# Mutating a nanobody against a Roadblock/LC7 domain protein

The target is a Roadblock/LC7 domain-containing protein from Betaproteobacteria.

Target sequence: MSAAQLVENAKAQGVILALSPDGTITATGEQSVVDGWLPIIRDNKSGILRALQRERRRTKTLAMLGDDPRLRYAVVVDDASTDPVAVAVGIREVATFELEIPLKYYDALVLLELLEQHSAGVGGDA

Starting nanobody, numbered sequentially along the chain: QLQLVESGGGLVQAGGSLRLSCTASGSVESMGWFRQGPGKEREFVASIRVDGGNTYYVDSVKGRFTISRDNAKNTLYLQMNSLKSEDTAVYYCAATRADGGDLSAHWGKGTRVTVSS

Co-folded model of the target and the binder:
């Protein structure tokens, strides 16, 4: 079972898995149900953590697009020092997706210029 | 509000050198130079990451241009050597800012470089 499926299964049972401010997993819900989930979370910690981090980045791209209707795209990079760099991209009315860019090839200016050029034909149709 | 102030443009003979400067008013993740020649689209020239100092260059300037930063002055430089007529352009300083993870690009007003034969 994928980590994303585990997060959805916990939610279906009333247990919300989220990132704490210090970057750890929190579980919120009825205590006996949460207690049953603790071994599952422990055994799948790294996968659940990555799934929660990916969803946080995706949600933030959508929030950026929602907050400024003039934006054609939004980009979120939580940590530009990792290898690879995880880059969340939201393109208005088209898609959300994530890129894994090897650190030696990651350049934020080049990335933003490419998105600006690519999105002009898509987002600019409005 | 992030401000980028360029300087150092001018008229120079082919084969000559110029050094461009750009000072940022606040924190940046990456800085770089773009240029726009007469009748052309803006093109990437070079960039440098503030942490680690990784640099990138377009092929046409490799070996001739050097990008660098003075972190204490928050100032970006482009040393341009062996200049050619095709290097004639308005050069724009650009920077990225990651505020809370939000990645955005910021641009200076540009400085003109003219290379005469």
């Amino acid at each position: 079972m994928s980590a994303a499926q585990l997060v959805e299964n916990a939610k279906a049972q009333g247990v919300i898995l989220a990132l704490s401010p210090d970057g750890t997993i929190t579980a919120t819900g009825e205590q006996s149900v949460v207690d049953g989930w603790l071994p599952i979370i422990r055994d799948n910690k790294s996968g659940i953590l990555r799934a929660l981090q990916r969803e946080r980045r995706r949600t933030k791209t959508l929030a950026m697009l929602g907050d400024d209707p003039r934006l054609r795209y939004a980009v979120v990079v939580d940590d530009a020092s990792t290898d690879p760099v995880a880059v969340a991209v939201g393109i208005r009315e088209v898609a959300t997706f994530e890129l894994e860019i090897p650190l030696k090839y990651y350049d934020a200016l080049v990335l933003l210029e490419l998105l600006e050029q690519h999105s002009a034909g898509v987002g600019g149709d409005a | 509000q992030l401000q980028l102030v360029e300087s150092g443009g001018g008229l120079v003979q082919a084969g000559g050198s110029l050094r461009l400067s750009c000072t940022a008013s606040g924190s940046v993740e990456s800085m770089g130079w773009f240029r726009q020649g007469p009748g052309k689209e803006r093109e990437f020239v070079a960039s440098i990451r503030v942490d680690g100092g990784n640099t990138y260059y377009v092929d046409s300037v490799k070996g001739r241009f050097t990008i660098s930063r003075d972190n204490a002055k928050n100032t970006l430089y482009l040393q341009m050597n062996s200049l050619k007529s095709e290097d004639t352009a308005v050069y724009y300083c650009a920077a990225t800012r990651a505020d809370g993870g939000d990645l955005s690009a910021h641009w200076g007003k540009g400085t003109r470089v003219t290379v005469s034969s």

All structures and binding outcomes here are model predictions, and experiments might show something different.

1. For binding to the target, is the S104→T variant an upgrade or a downgrade? Neither; it is predicted to be a sideways move. Serine only grazes the target's helical L112, and threonine does the same despite its extra methyl group. The starting design remains the incumbent.

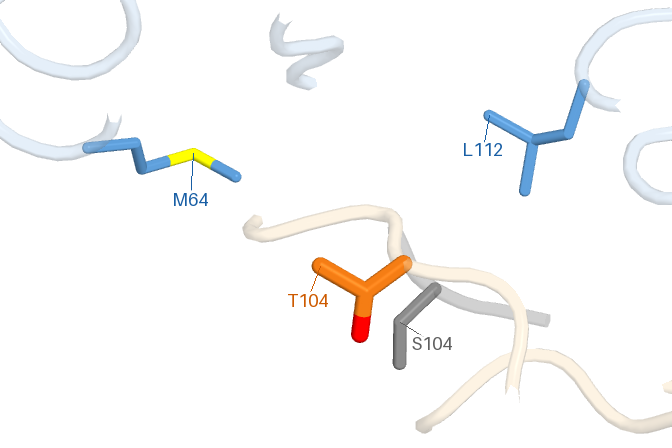
S104→T beside target M64 and L112, with the old side chain gray, the new one orange and target residues blue. In every panel, a dashed line is a polar contact in that particular model; the text goes by what most predictions agree on, which may be fewer bonds.

2. What does A105→R do to binding? It enhances predicted binding. Alanine just brushes target L112, whereas arginine lies against L109 and L112 and forms a salt bridge with E113. Its long stem and charged tip seem suited to this greasy patch with an acidic edge. Binder R42 loses its own bridge to E113, while binder E29 gains a hydrogen bond to target Y106. The mutation is kept.

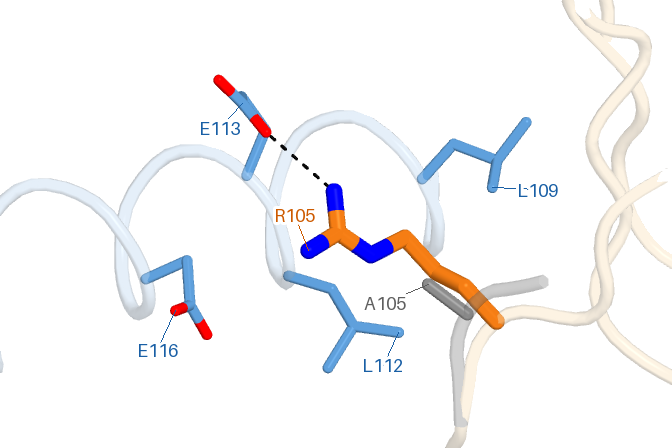
A105→R with target L109, L112, E113 and E116.

3. Do S30→N and A94→M together sacrifice binding strength? Yes, a great deal of predicted strength is lost. Both original residues rest against target L109. Larger ones may crowd it, but the variant has no reliably modelled pose, and neither mutation can be blamed alone.

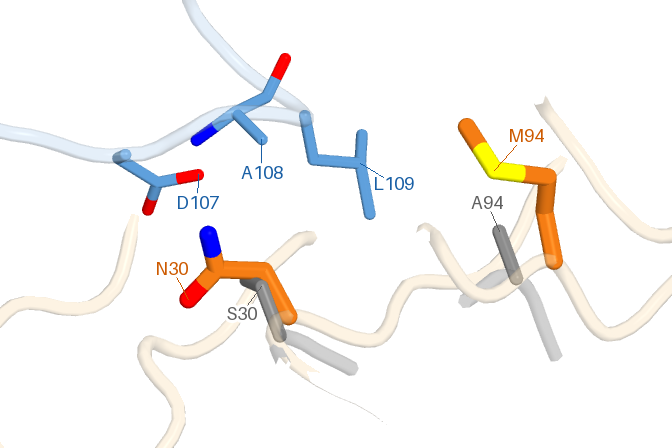
S30→N and A94→M near target D107, A108 and L109.

4. Do N54→R and L103→Y push affinity up or down? Down, by prediction. Arginine still touches target K104 but loses asparagine's hydrogen bond to its backbone. Tyrosine keeps leucine's hydrophobic neighbours but loses the backbone hydrogen bond to target V75. Binder E29 and Y56 also lose contacts. The missing bonds may explain the decline, though each mutation's share is unknown.

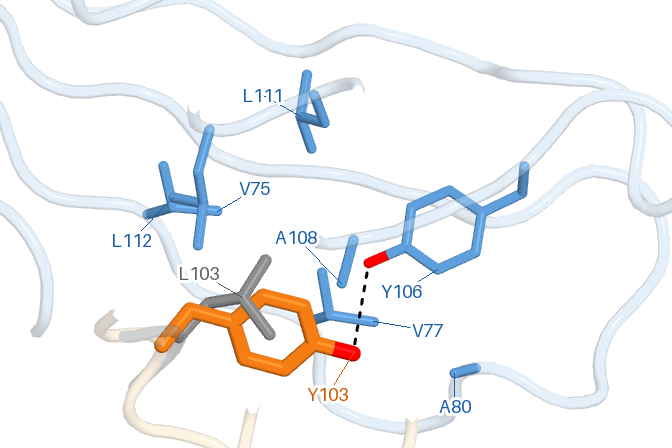
L103→Y among target residues including V75, V77, A108 and L112.

5. Does R105→W weaken or strengthen the binder's grip? It greatly weakens the predicted grip, leaving no dependable pose. Tryptophan cannot replace arginine's salt bridge to target E113, and its rigid rings may fit poorly along L109 and L112. Arginine stays.

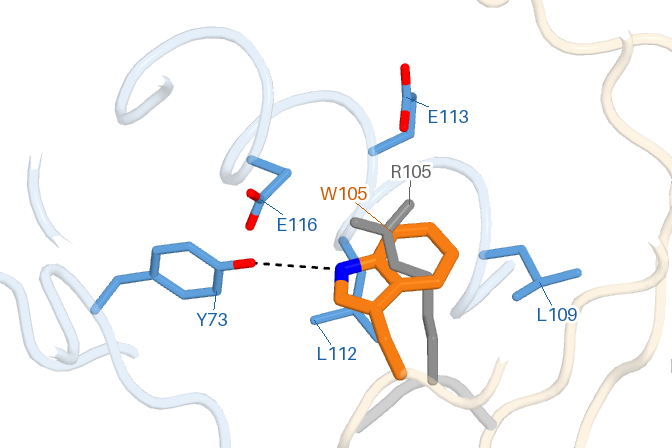
R105→W with target Y73, L109, L112, E113 and E116.

6. Is Y56→N an upgrade or a downgrade for binding? Neither, as modelled. Tyrosine's packing against target V110 gives way to a hydrogen bond from asparagine to D107, plausibly an even trade. The incumbent keeps tyrosine.

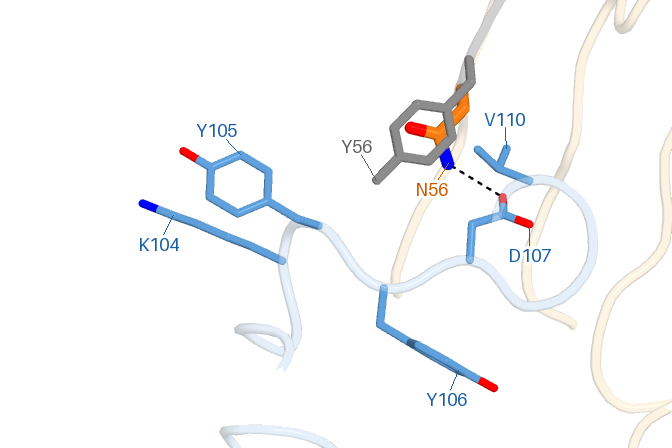
Y56→N beside target K104 through D107, and V110.

7. How does A94→F affect binding? It severely impairs predicted binding. Alanine sits against target L109, and with phenylalanine no trustworthy pose emerges. Together with the earlier methionine variant, this suggests that position 94 has room only for something small.

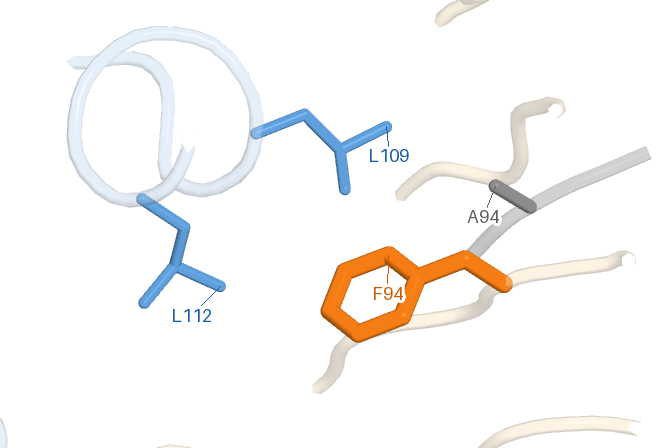
A94→F near target L109 and L112.

8. Does combining N54→Q with T96→W sacrifice binding strength? Yes, the computed loss is large. In the incumbent, asparagine bonds to the backbone of target K104, and threonine nestles against A108 and L109. A longer amide or a bulky ring could upset those fits, but without a credible pose the cause is unresolved.

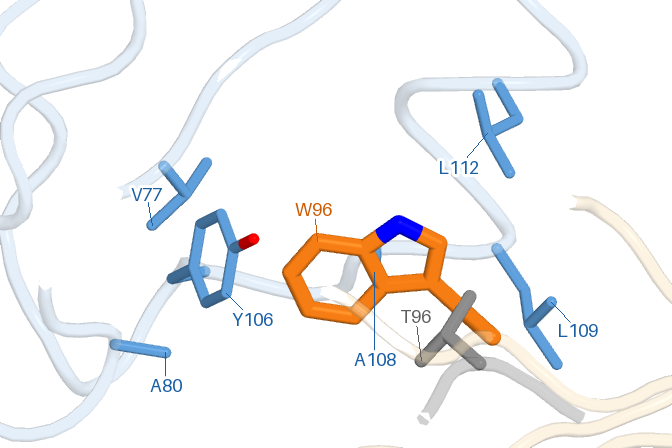
T96→W among target residues including A108, L109 and L112.

9. Which way do D102→Y and S104→T push affinity? Up, in the prediction. Like aspartate, tyrosine contacts target K60 and M64, but it also reaches V76 on the strand. Threonine only skims M64 and L112, and binder F34 gains contact with target L109. Since S104→T alone changed little earlier, tyrosine's broader surface is the likelier cause. Both mutations carry forward.

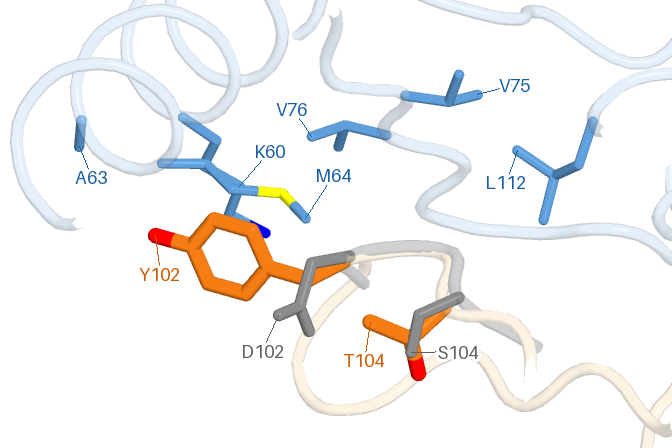
D102→Y and S104→T with target residues including K60, M64, V76 and L112.

10. Does A98→L loosen or tighten the grip on the target? It tightens the modelled grip. Alanine makes no lasting contact, while leucine reaches the fringe of target loop residues V77 and A80. Meanwhile, binder S47 replaces F34 against target L109. Added hydrophobic cover may help, though such light contacts hardly explain the gain. This variant becomes the incumbent.

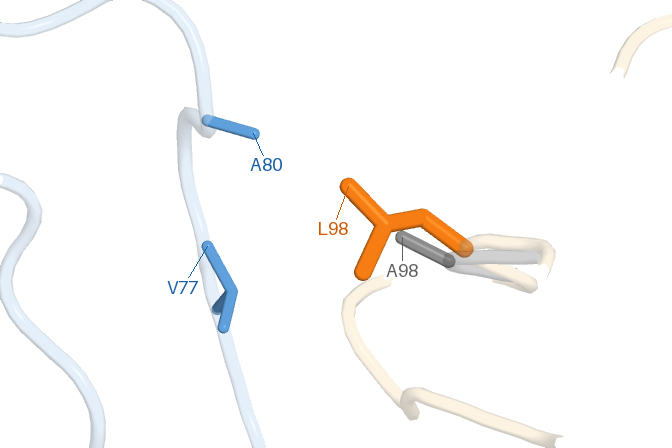
A98→L beside target V77 and A80.

11. Is the variant with E29→D and T96→A an upgrade or a downgrade? Neither; expected binding is about level. The shorter aspartate loses glutamate's hydrogen bond and packing with target Y106, while alanine keeps threonine's contacts with A108 and L109. Binder S30 and F34 gain contacts with target L109, perhaps compensating. Neither mutation is kept.

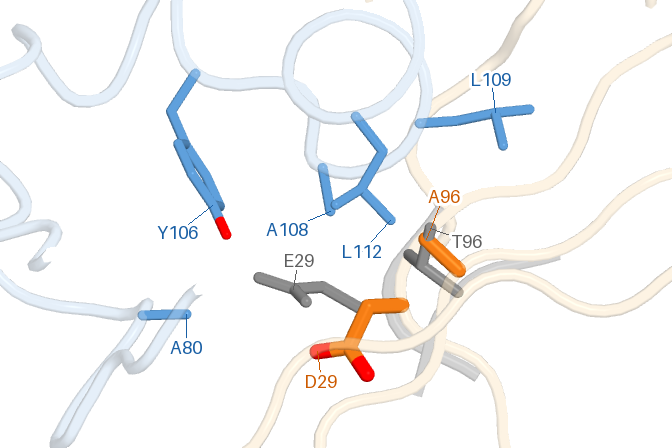
T96→A and E29→D with target residues including Y106, A108 and L109.

12. What do Y56→R and L98→I do to binding? They enhance it, as computed. Arginine gives up tyrosine's contact with target V110 but keeps the hydrogen bond to Y105's backbone, adds one to K104's, and forms a salt bridge with D107. Isoleucine settles against target V77, which leucine only grazed. Binder N54 gains contacts with target L103 and K104, while binder E29 loses its bond to Y106 and S47 leaves L109. Either mutation could drive the gain, and both are kept.

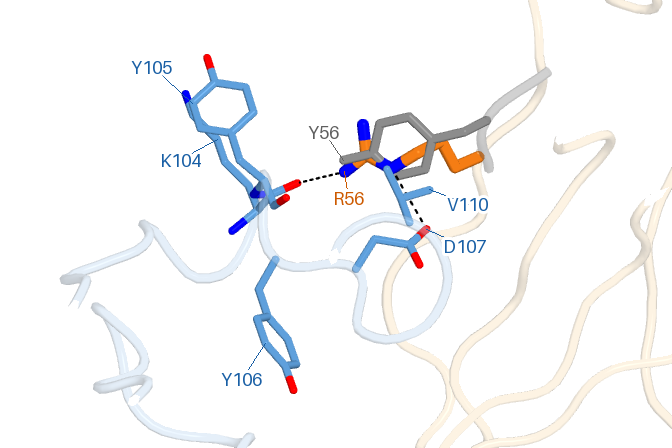
Y56→R beside target K104 through D107, and V110.

13. Does I98→H cost binding strength? Yes, predicted strength falls. Both side chains lie against target V77, so the contacts alone do not explain it. The more polar histidine may simply be a poorer partner for valine. Isoleucine stays.

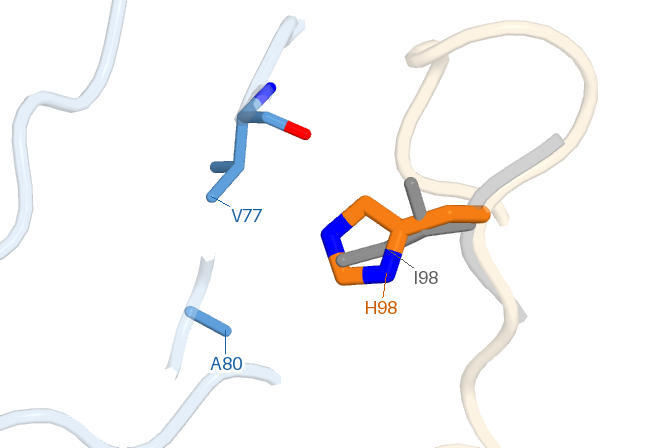
I98→H beside target V77 and A80.

14. Does T96→W on its own move affinity up or down? Sharply down, by prediction. Tryptophan retains target A108 and L109 and adds L112. However, binder R56 loses its bond to target Y105, binder G100 its bond to K60, and binder R105 its packing against L109. The ring probably wedges the surfaces apart, costing more than its added contact is worth.

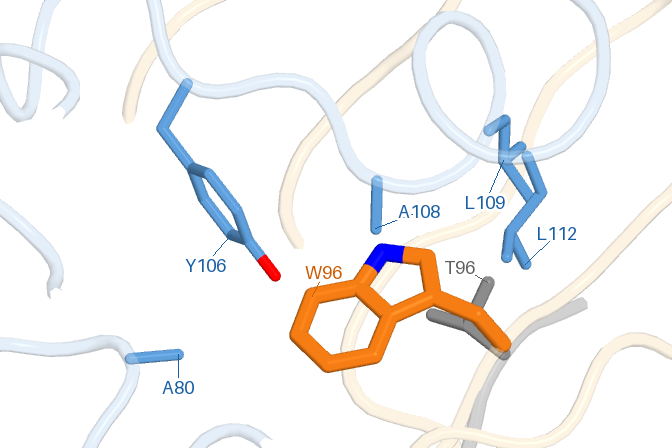
T96→W with target A80, Y106, A108, L109 and L112.

15. Does G52→D weaken or strengthen the grip? Neither, the modelled grip is essentially unchanged. Neither residue steadily touches the target. Binder R49 shifts its hydrogen bonding from target A80 to the backbone of L103 and Y106, while binder N54 loses its bonds to target L103 and K104. These changes may cancel out, and the incumbent stands.

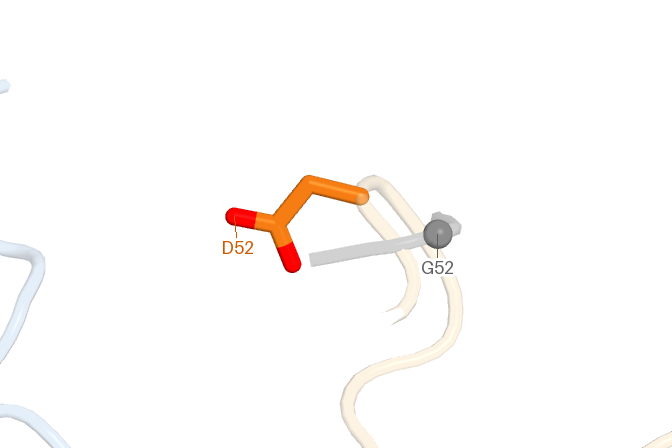
G52→D, with no target residue near enough to draw.

16. Are S47→R and G101→F together an upgrade or a downgrade? A large predicted downgrade. Arginine turns serine's hydrogen bond with target D107 into a salt bridge, and phenylalanine keeps glycine's backbone bond to V77 while touching K60 and D78. Other contacts appear too, but binder F44, R49 and N54 lose theirs with target V110, A80 and L103, respectively. The added bulk may shift the binder, though the contacts do not settle which mutation is responsible.

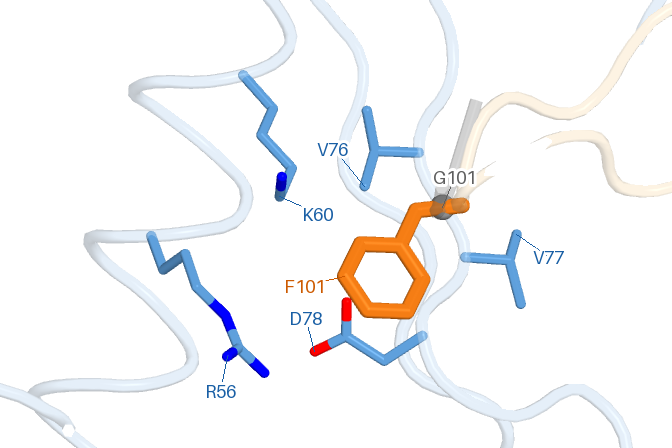
G101→F with target residues including K60, V76, V77 and D78.

The best design is variant 12, predicted to bind far better than the start. It carries Y56→R, A98→I, D102→Y, S104→T and A105→R.

Final sequence: QLQLVESGGGLVQAGGSLRLSCTASGSVESMGWFRQGPGKEREFVASIRVDGGNTRYVDSVKGRFTISRDNAKNTLYLQMNSLKSEDTAVYYCAATRIDGGYLTRHWGKGTRVTVSS

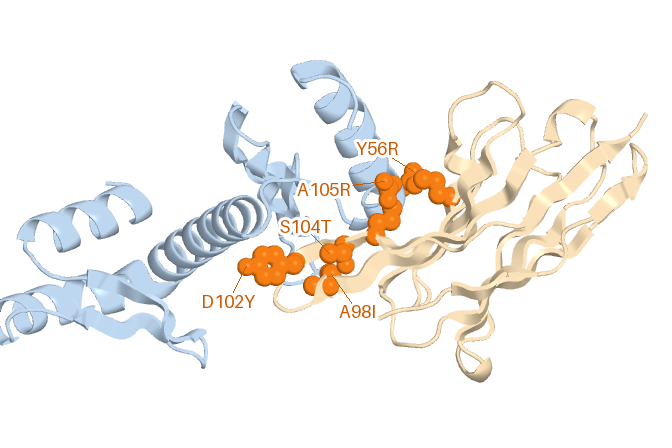
The final complex, with the target pale blue, the binder pale orange and side chains that differ from the start as orange spheres.

Against this target, the predictions favor a binder whose G101 and L103 pair backbone to backbone with target V77 and V75, flanked by hydrophobic packing: an aliphatic side chain at 98 for V77, and tyrosine at 102 for K60, M64 and V76. They favor arginine at 105, spanning target L109, L112 and E113, on the helix that binder F34 and F44 also contact. Arginine at 56 appears to suit target D107 and the adjoining backbone, alongside asparagine at 54, though its benefit is never isolated.

The predictions argue against aromatic bulk at binder positions 94 and 96, where small residues meet target L109, and against tryptophan at 105 or histidine at 98. Enlarging 47 and 101 together, or 54 and 103 together, is also disfavored. New contacts seem to pay only when the surrounding interface stays seated.